Designing a nanobody against a HigA family antidote protein

The target, an addiction module antidote protein of the HigA family from Alphaproteobacteria: MEAHGLSVTDAASHLGVTRQALTNLLTGKAGLSAEMAIRFEKVFGTRAQTLLKMQLSFELAQARANEDGIKVNPLAA

The starting nanobody: QLQLVESGGGLVQAGGSMRLSCAASRNIMFLTMGWHRQAPGKQRELVAKIFLDRTDYADSVKGRFTISRDNTKNTVYLQMNSLKVEDTAVYYCAASEMLGQFRYWGQGTQVTVSS

Backbone model:
């Protein structure tokens, strides 16, 4: 028998969080916390470190897209 | 709310290769992304899906097709190698929240494999 789908409500229950908390993560209103990454690892098997690296890569790519707007005062030589 | 736009389809000779792309309108990191296909007169079938670091394939395409994604571009790919005439179909990109039922669908892209 093929694995059945898992609704957002069912996934939230397995993760031990509210449906709204999970929805906020899925829609990008919240980032992946270390605690949530561990919850995902326990439920889905993907290592928490891998999940946090995926989020870091995405966040860095987003920030670099607007890199010219990030103003700093470089340390002079 | 989520728009999916497939590209990359067309005509290819048997034995050839083709890569399909699916651009999503928002972050796909926590979605299950999938490719389905429907040949004329047949039911739509799942070809491949990806969730986090896990992939699954239909038996008919294992070893020939590869699903992948680039979360930084919100894009999913289907690399199709060693194409056969029976791979001819409209290919649809689909998405679901977590491991739920696929609820979001693209309009499809035609793949035609000629002998």
């Amino acid at each position: 028998m093929e694995a059945h789908g898992l609704s957002v409500t069912d996934a939230a229950s397995h993760l031990g969080v509210t449906r709204q908390a999970l929805t906020n993560l899925l829609t990008g209103k919240a980032g992946l916390s270390a605690e949530m990454a561990i919850r995902f690892e326990k439920v889905f098997g993907t290592r928490a470190q891998t999940l946090l690296k995926m989020q870091l890569s995405f966040e860095l790519a987003q920030a670099r897209a607007n890199e010219d707007g990030i103003k700093v005062n470089p340390l002079a030589a | 709310q989520l728009q999916l736009v497939e590209s990359g389809g067309g005509l290819v000779q048997a034995g050839g290769s083709m890569r399909l792309s699916c651009a999503a309108s928002r972050n796909i990191m926590f979605l299950t992304m999938g490719w389905h296909r429907q040949a004329p007169g047949k039911q739509r079938e799942l070809v491949a899906k990806i969730f986090l670091d896990r992939t699954d394939y239909a038996d008919s395409v294992k070893g020939r097709f590869t699903i992948s994604r680039d979360n930084t571009k919100n894009t999913v790919y289907l690399q199709m190698n060693s194409l056969k005439v029976e791979d001819t179909a409209v290919y649809y990109c689909a998405a679901s929240e977590m491991l739920g039922q696929f609820r979001y669908w693209g309009q499809g892209t035609q793949v035609t494999v000629s002998s």

The site is largely hydrophobic. Target helices supply Leu25, Leu26, Phe40, Phe44, Leu51, Met54 and Phe58, while target loops offer hydrogen bonds at Thr46 and the backbone of Leu6. The nanobody meets it with all three binding loops, CDR1, CDR2 and CDR3. Numbering is sequential along each chain and follows no antibody scheme.

All structures and binding effects described here are computed predictions, not measurements. Each candidate is made from, and compared with, the working design, the best one so far.

1. Q: Binder Phe51 (CDR2) touches target Phe44, and binder Met98 (CDR3) touches target Ala11, Leu26, Phe40 and Phe44. What do p.Phe51Leu and p.Met98Phe do? A: Predicted binding is reduced. Binder Leu51 has no steady contact, Phe98 misses target Ala11, and CDR3 loses its backbone hydrogen bonds to target Leu6. Leucine may be too short, and a rigid ring may fit less well than flexible methionine.

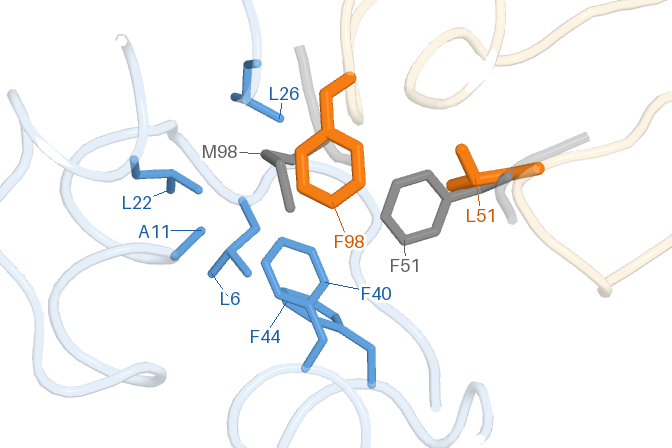
Mutations p.Met98Phe and p.Phe51Leu, with old side chains gray, new ones orange, and target residues including Leu26, Phe40 and Phe44 blue. Throughout, dashed lines are the polar contacts of just the one model drawn; the discussion ignores those that don't recur across predictions.

2. Q: In CDR3, Glu97 touches target Val8, while Leu99 contacts target Leu6 and Phe44 and bonds to the former's backbone. How do p.Glu97Asp and p.Leu99Trp fare? A: The modelled interface deteriorates. The binder shifts, its Asp97 loses steady contact, and its Trp99 touches only target Leu6, without the backbone bond. The bulky indole may push the loop out of register.

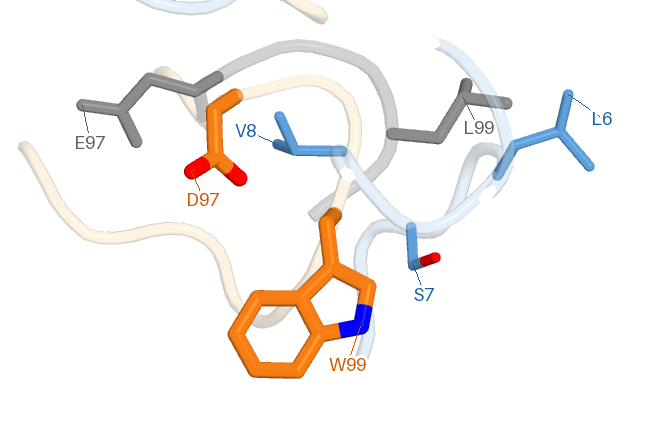
Mutations p.Leu99Trp and p.Glu97Asp by target Leu6, Ser7 and Val8, with the old binder overlaid on the new pose.

3. Q: Binder Met29 (CDR1) touches target Leu51, Met54 and Gln55; binder Leu52 (CDR2) touches target Phe44, Thr46 and Leu51; binder Leu99 touches target Leu6 and Phe44. What follows from p.Met29Gln, p.Leu52Lys and p.Leu99Phe? A: The candidate is predicted to bind far more weakly. It cannot be placed reliably, so its contacts are unknown. Burying lysine's charge among hydrophobic residues is one plausible cost.

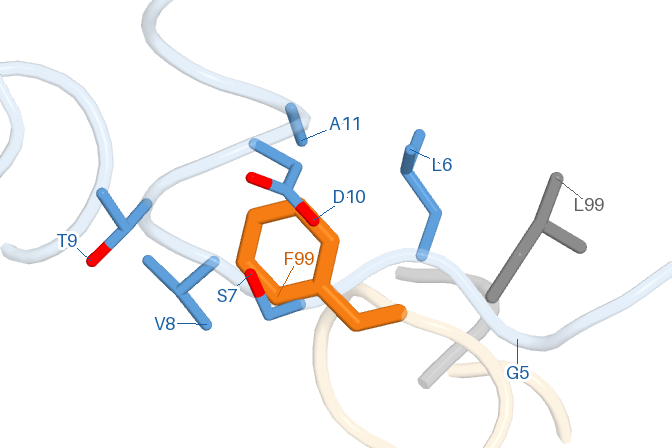
Mutation p.Leu99Phe, overlaid on the earlier pose beside target Gly5 through Ala11.

4. Q: In CDR1, Phe30 rests against target Leu25, Leu26, Leu32 and Phe40, whereas binder Leu31 and Arg54 (CDR2) lack steady contacts. What comes of p.Phe30Ile, p.Leu31Asp and p.Arg54Lys? A: Predicted binding is greatly improved, and this becomes the working design. Binder Ile30 keeps those partners except target Leu32, and binder Asp31 grazes target Leu26. Binder Lys54 touches target Met1 and hydrogen-bonds to target Thr46 and the Phe44 backbone. The new bonds and a more compact side chain at 30 may both help, but their effects are not separated.

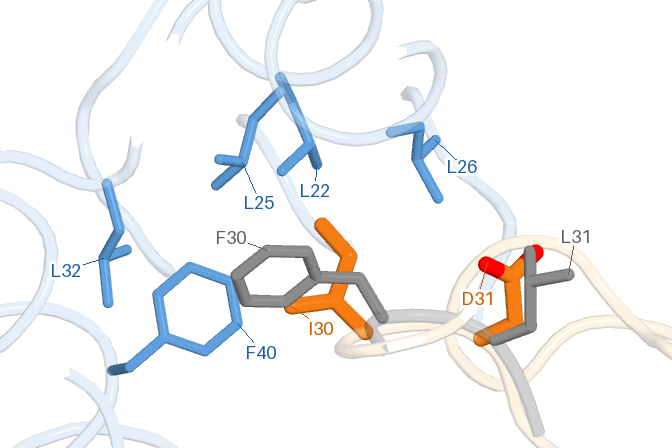
Mutations p.Phe30Ile and p.Leu31Asp with target Leu25, Leu26, Leu32 and Phe40.

5. Q: Binder Arg26 (CDR1) bonds to the target's Leu26 backbone, binder Phe51 touches target Met1 and Phe44, and binder Lys54 bonds to target Phe44 and Thr46. What happens with p.Arg26His, p.Phe51Tyr and p.Lys54Leu? A: The set is computed to be strongly unfavorable. No dependable pose emerges. Leucine cannot make lysine's side-chain hydrogen bonds, and histidine may lack arginine's reach.

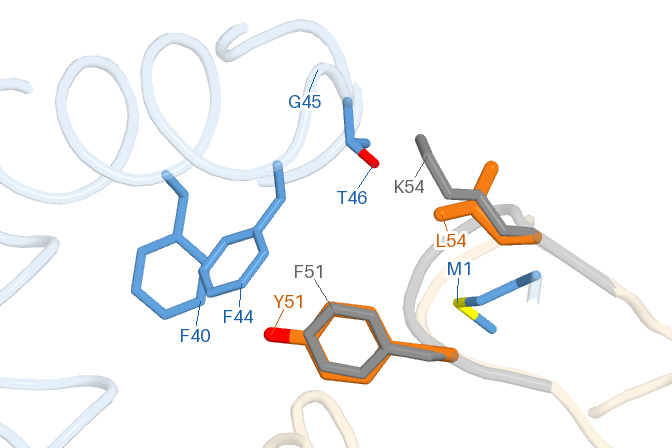
Mutations p.Lys54Leu and p.Phe51Tyr, overlaid on the earlier pose with target Met1, Phe44 and Thr46.

6. Q: Target Leu26 accepts a hydrogen bond from binder Arg26 and touches binder Glu97 and Ile30, the latter also meeting target Leu25 and Phe40. What about p.Arg26Ser, p.Ile30Phe and p.Glu97Tyr? A: This candidate is predicted to bind more weakly. Binder Phe30 adds target Leu32 and binder Tyr97 adds target Val8, but the serine makes no steady contact. The extra packing apparently fails to repay losses such as arginine's bond.

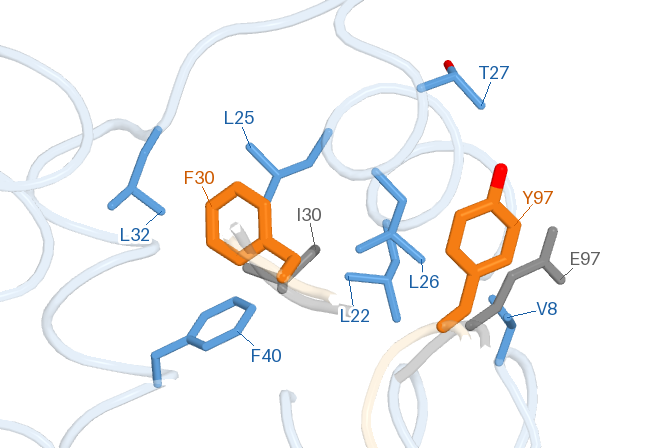
Mutations p.Ile30Phe and p.Glu97Tyr with target Val8, Leu26, Leu32 and Phe40.

7. Q: Binder Asp56 (CDR2) has no steady partner, and binder Gly100 (CDR3) pairs backbone to backbone with target Leu6. What is the effect of p.Asp56Leu and p.Gly100Ile? A: Predicted binding is sharply reduced. Binder Ile100 keeps the bond and adds contact with target Ser7, while binder Leu56 remains unengaged. The contacts do not explain the loss.

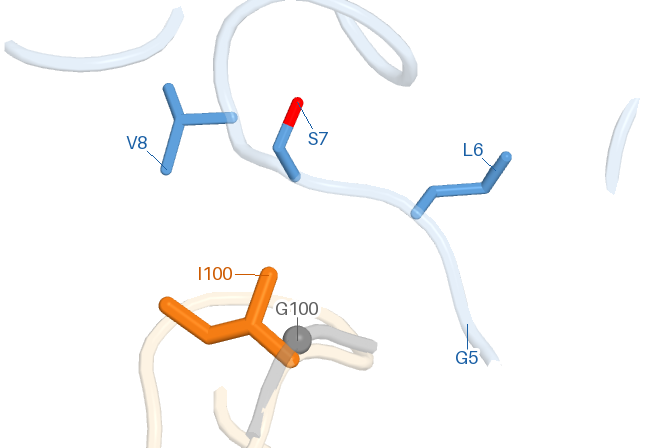
Mutation p.Gly100Ile beside target Gly5, Leu6, Ser7 and Val8.

8. Q: Binder Met29 touches target Leu32, Met54 and Gln55, binder Phe51 touches target Met1 and Phe44, and binder Gly100 bonds to target Leu6. How do p.Met29Tyr, p.Phe51Gln and p.Gly100Leu fare? A: Together they are predicted to be very harmful, leaving the binder's placement uncertain. Tyrosine may crowd its neighbors, and polar glutamine may be a poor substitute for a ring against target Phe44.

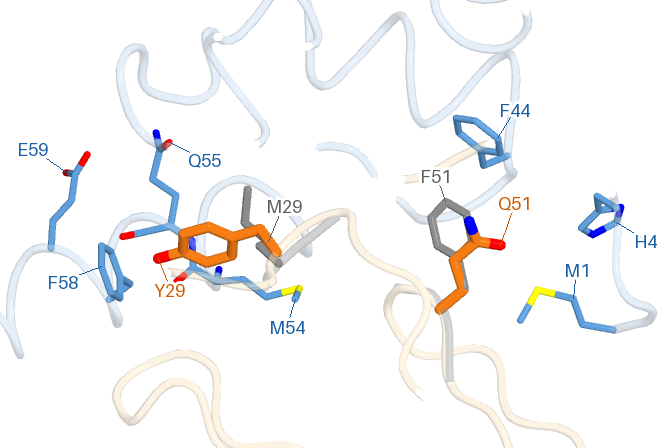
Mutations p.Met29Tyr and p.Phe51Gln, overlaid on the earlier pose with target Phe44, Met54, Gln55 and Phe58.

9. Q: Binder Phe51 and Leu52 both lean on target Phe44, and binder Gly100 bonds to target Leu6. What do p.Phe51Met, p.Leu52Trp and p.Gly100Arg bring? A: The modelled interface deteriorates severely, with no trustworthy pose to inspect. Removing one ring and inserting a larger one next door may spoil the fit around target Phe44.

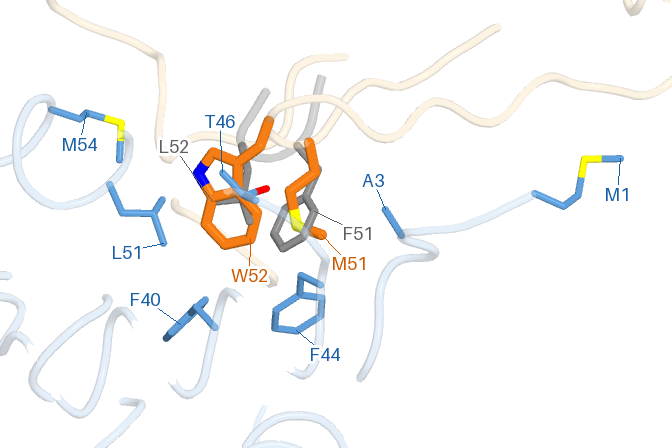
Mutations p.Leu52Trp and p.Phe51Met with target Phe40, Phe44, Thr46 and Leu51.

10. Q: In CDR2, Asp53 and Lys54 hydrogen-bond to target Thr46, while binder Leu99 pairs with the backbone of target Gly5 and Leu6. What results from p.Asp53Ser, p.Lys54Asn and p.Leu99Trp? A: The candidate is predicted to bind much more weakly, and its position is unresolved. The shorter polar side chains may fall short of their partner, and tryptophan may disturb the backbone pairing, as suspected in candidate 2.

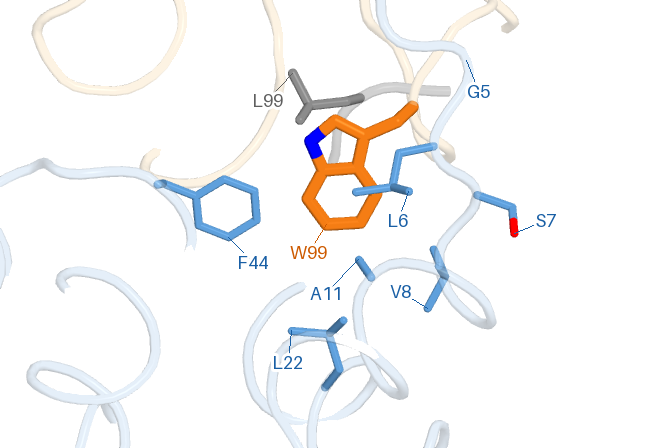
Mutation p.Leu99Trp, overlaid on the earlier pose with target Gly5, Leu6 and Phe44.

11. Q: Binder Met29 lies against target Leu32, Met54 and Gln55, and binder Gly100 bonds to target Leu6. What happens with p.Met29Leu and p.Gly100Asp? A: The pair is computed to be favorable and joins the working design. Binder Leu29 touches only target Met54. Binder Asp100 keeps its bond, adds another from its backbone to target His4, and contacts target Ser7. Binder Leu52 and Phe102 gain target Phe40 and His4, respectively. A closer fit along the target's N-terminal loop may explain the gain, though neither mutation is tested alone.

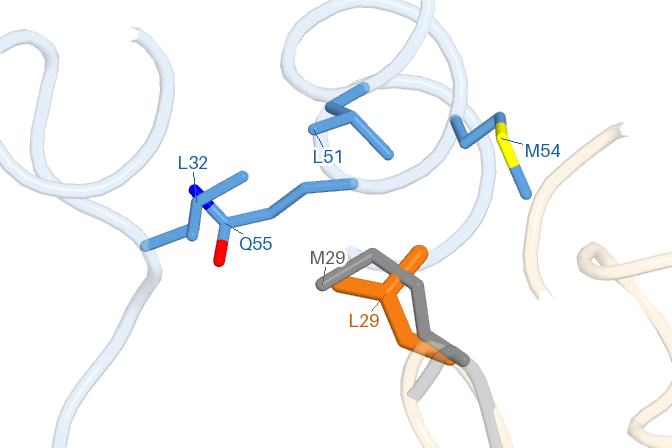
Mutation p.Met29Leu with target Leu32, Leu51, Met54 and Gln55.

12. Q: Binder Ile30 touches target Leu25, Leu26 and Phe40, binder Lys54 now only brushes target Phe44 through Thr46, and binder Glu97 touches target Leu26. What about p.Ile30Phe, p.Lys54Thr and p.Glu97Asp? A: Predicted binding is greatly reduced. Binder Phe30 and Asp97 both leave target Leu26, for target Leu32 and Val8 respectively. Binder Thr54 has no steady contact, and the bond to target His4 disappears. Uncovering target Leu26 may contribute to the cost.

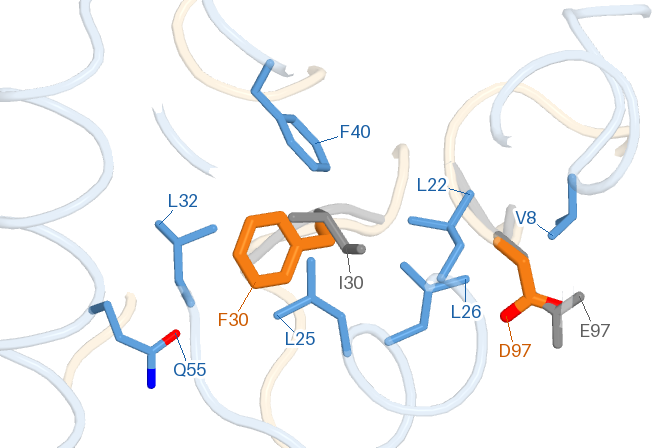
Mutations p.Ile30Phe and p.Glu97Asp with target Val8, Leu25, Leu26 and Leu32.

13. Q: Binder Ile30 and Glu97 share target Leu26 as a partner. How do p.Ile30Phe and p.Glu97Trp fare? A: They are predicted to be harmful. Binder Phe30 adds target Leu32, and binder Trp97 spreads over target Val8, Thr23, Leu26 and Thr27. However, binder Arg26 loses its hydrogen bond, and binder Leu52 and Asn74 part from target Phe40 and Phe58. The larger rings may gain contacts at the expense of the fit elsewhere.

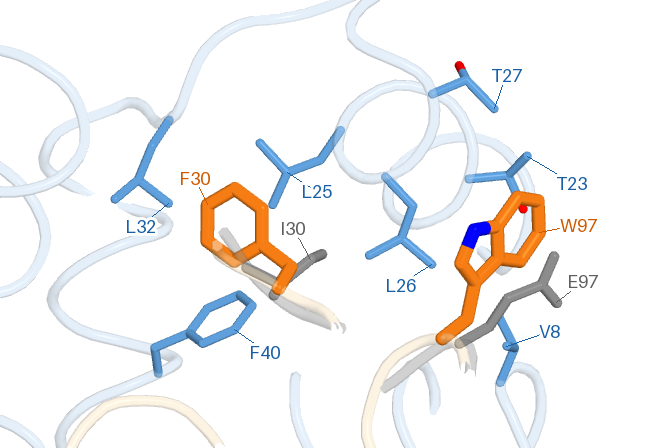
Mutations p.Ile30Phe and p.Glu97Trp with target Val8, Thr23, Leu26 and Leu32.

14. Q: Binder Ile30 and Met98 both touch target Leu26 and Phe40, and binder Met98 and Leu99 both touch target Phe44. What follows from p.Ile30Phe, p.Met98Leu and p.Leu99Val? A: The modelled interface deteriorates. Binder Phe30 again adds target Leu32, but binder Leu98 misses target Phe44, and binder Val99 lacks the backbone bonds to target Gly5 and Leu6. Binder Arg26 also loses its bond. Hydrophobicity alone seems insufficient here without the matching length and shape.

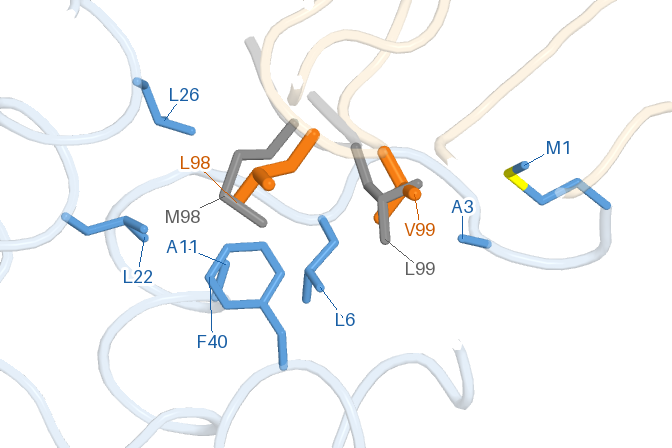
Mutations p.Met98Leu and p.Leu99Val with target Leu6, Leu22, Leu26 and Phe40.

15. Q: Binder Thr32 (CDR1) grazes target His4, while binder Asp100 bonds to target His4 and Leu6 and touches target Ser7. What do p.Thr32Tyr and p.Asp100Gly do? A: The candidate is predicted to bind far more weakly. Binder Tyr32 only skims target Met1, Glu2 and His4, and binder Gly100 retains just the bond to target Leu6. Binder Phe102 trades target His4 for Glu2. A looser hold on this loop is a likely cause.

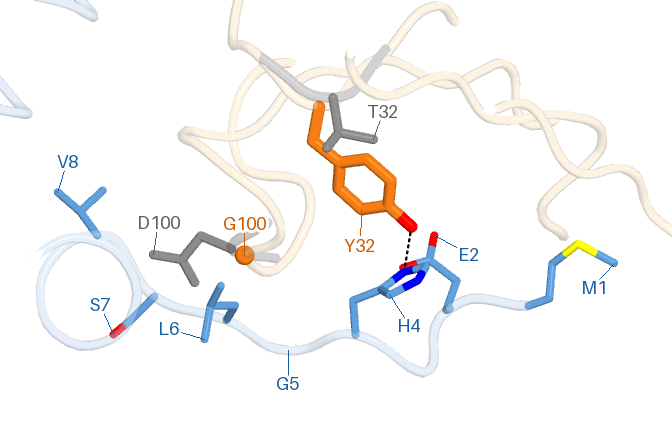
Mutations p.Asp100Gly and p.Thr32Tyr with target Met1, Glu2, His4, Leu6 and Ser7.

16. Q: Binder Leu29 touches target Met54, binder Ile30 touches target Leu25, Leu26 and Phe40, and binder Glu97 touches target Leu26. What comes of p.Leu29Met, p.Ile30Tyr and p.Glu97Asp? A: The combination is computed to be highly unfavorable and yields no reliable pose. Both the methionine and the aspartate have appeared in well-defined complexes, so suspicion falls on tyrosine, whose hydroxyl may be buried in a hydrophobic patch.

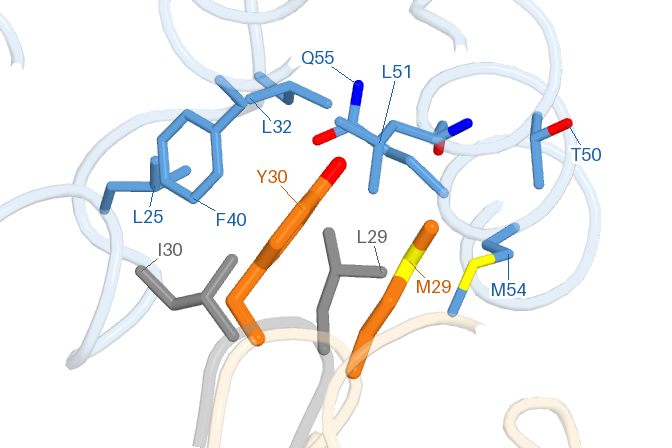
Mutations p.Ile30Tyr and p.Leu29Met, overlaid on the earlier pose with target Leu25, Leu32, Phe40 and Met54.

17. Q: Binder Lys54 lightly touches target Phe44 through Thr46, and binder Asp100 engages target His4, Leu6 and Ser7. What is the effect of p.Lys54Arg and p.Asp100Gly? A: Predicted binding is reduced. Binder Arg54 contacts target Met1 and Phe44 and bonds to the latter's backbone, but binder Gly100 gives up target His4 and Ser7. As in candidate 15, this suggests that aspartate is useful at 100, without isolating it.

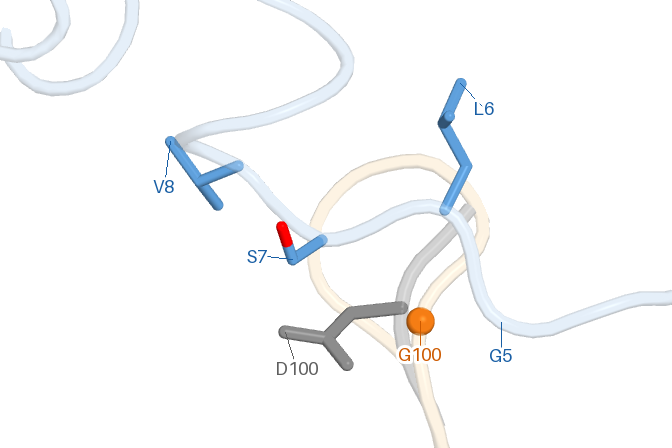
Mutation p.Asp100Gly beside target Gly5, Leu6, Ser7 and Val8.

18. Q: Binder Leu52 sits among target Phe40, Phe44, Thr46 and Leu51, binder Asp53 touches and bonds to target Thr46, and binder Phe102 (CDR3) touches target His4. What about p.Leu52Phe, p.Asp53Glu and p.Phe102Tyr? A: The modelled interface deteriorates markedly. The binder moves: its Phe52 misses target Phe44, its Glu53 keeps the bond but not the packing, and its Tyr102 has no steady contact. The enlarged CDR2 side chains probably overfill their space.

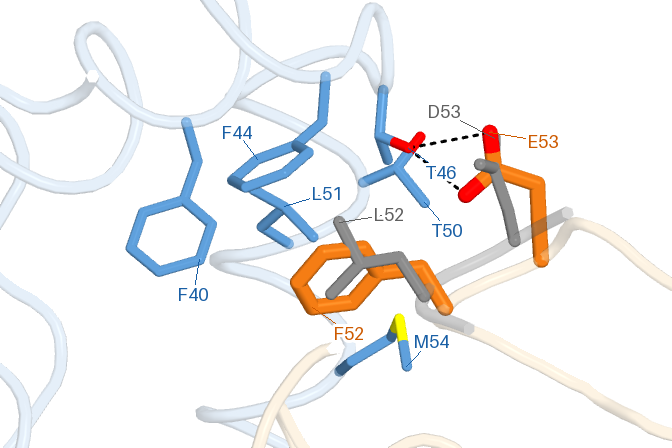
Mutations p.Leu52Phe and p.Asp53Glu with target Phe40, Phe44, Thr46 and Leu51.

19. Q: Binder Asn27 (CDR1) touches target Phe58, while in CDR3 Ser96 grazes target His4 and Phe102 rests on it. How do p.Asn27Trp, p.Ser96Ala and p.Phe102Tyr fare? A: The candidate is predicted to bind more tightly and becomes the working design. Binder Trp27 hydrogen-bonds to the backbone of target Leu25 and Leu26 and lies against target Leu25, Gly28, Gln55 and Phe58. Binder Ala96 and Tyr102 make no steady contacts. The indole, offering both a broad surface and a hydrogen-bond donor, is the likeliest contributor, though it is not tested alone.

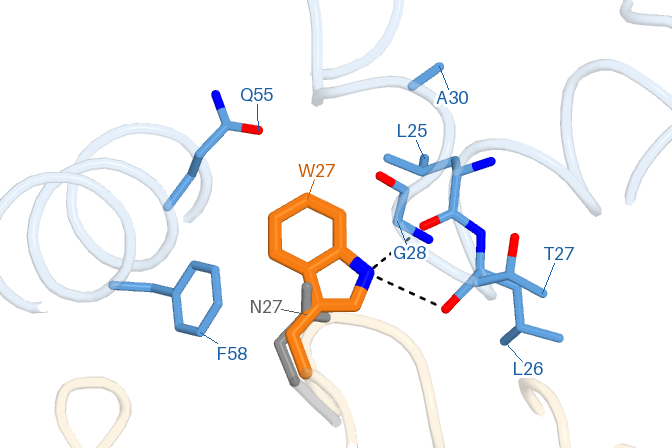
Mutation p.Asn27Trp with target Leu25, Leu26, Gly28, Gln55 and Phe58.

Candidate 19 is the best overall and is predicted to bind far more tightly than the starting nanobody. It carries p.Asn27Trp, p.Met29Leu, p.Phe30Ile, p.Leu31Asp, p.Arg54Lys, p.Ser96Ala, p.Gly100Asp and p.Phe102Tyr.

Its sequence: QLQLVESGGGLVQAGGSMRLSCAASRWILIDTMGWHRQAPGKQRELVAKIFLDKTDYADSVKGRFTISRDNTKNTVYLQMNSLKVEDTAVYYCAAAEMLDQYRYWGQGTQVTVSS

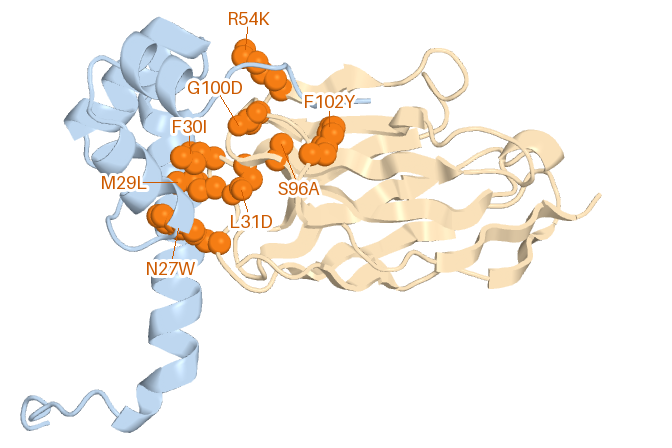
The whole final complex, with the target pale blue, the binder pale orange, and side chains that differ from the start as orange spheres.

Because the mutations come in groups, what this target wants at any single position is an inference. The predictions favor closely fitted hydrophobic side chains at the center: binder Ile30 and Met98 against target Leu26 and Phe40, binder Phe51, Leu52 and Leu99 around target Phe44, and binder Leu29 on target Met54. They favor tryptophan at binder position 27, where it spans from target Leu25 to Phe58.

They also favor polar anchors around that center: binder Arg26 on the target's Leu26 backbone, binder Asp53 on target Thr46, and a long basic side chain at binder position 54 near the target's Phe44 backbone. Binder Leu99 and Asp100 hold the backbone pairing with the target's N-terminal loop. The predictions argue against aromatic rings at binder positions 30, 52 and 97 through 99, against replacing binder Phe51, and against shortening binder residues 26, 54 or 97. Added contact is not expected to help when it displaces these anchors.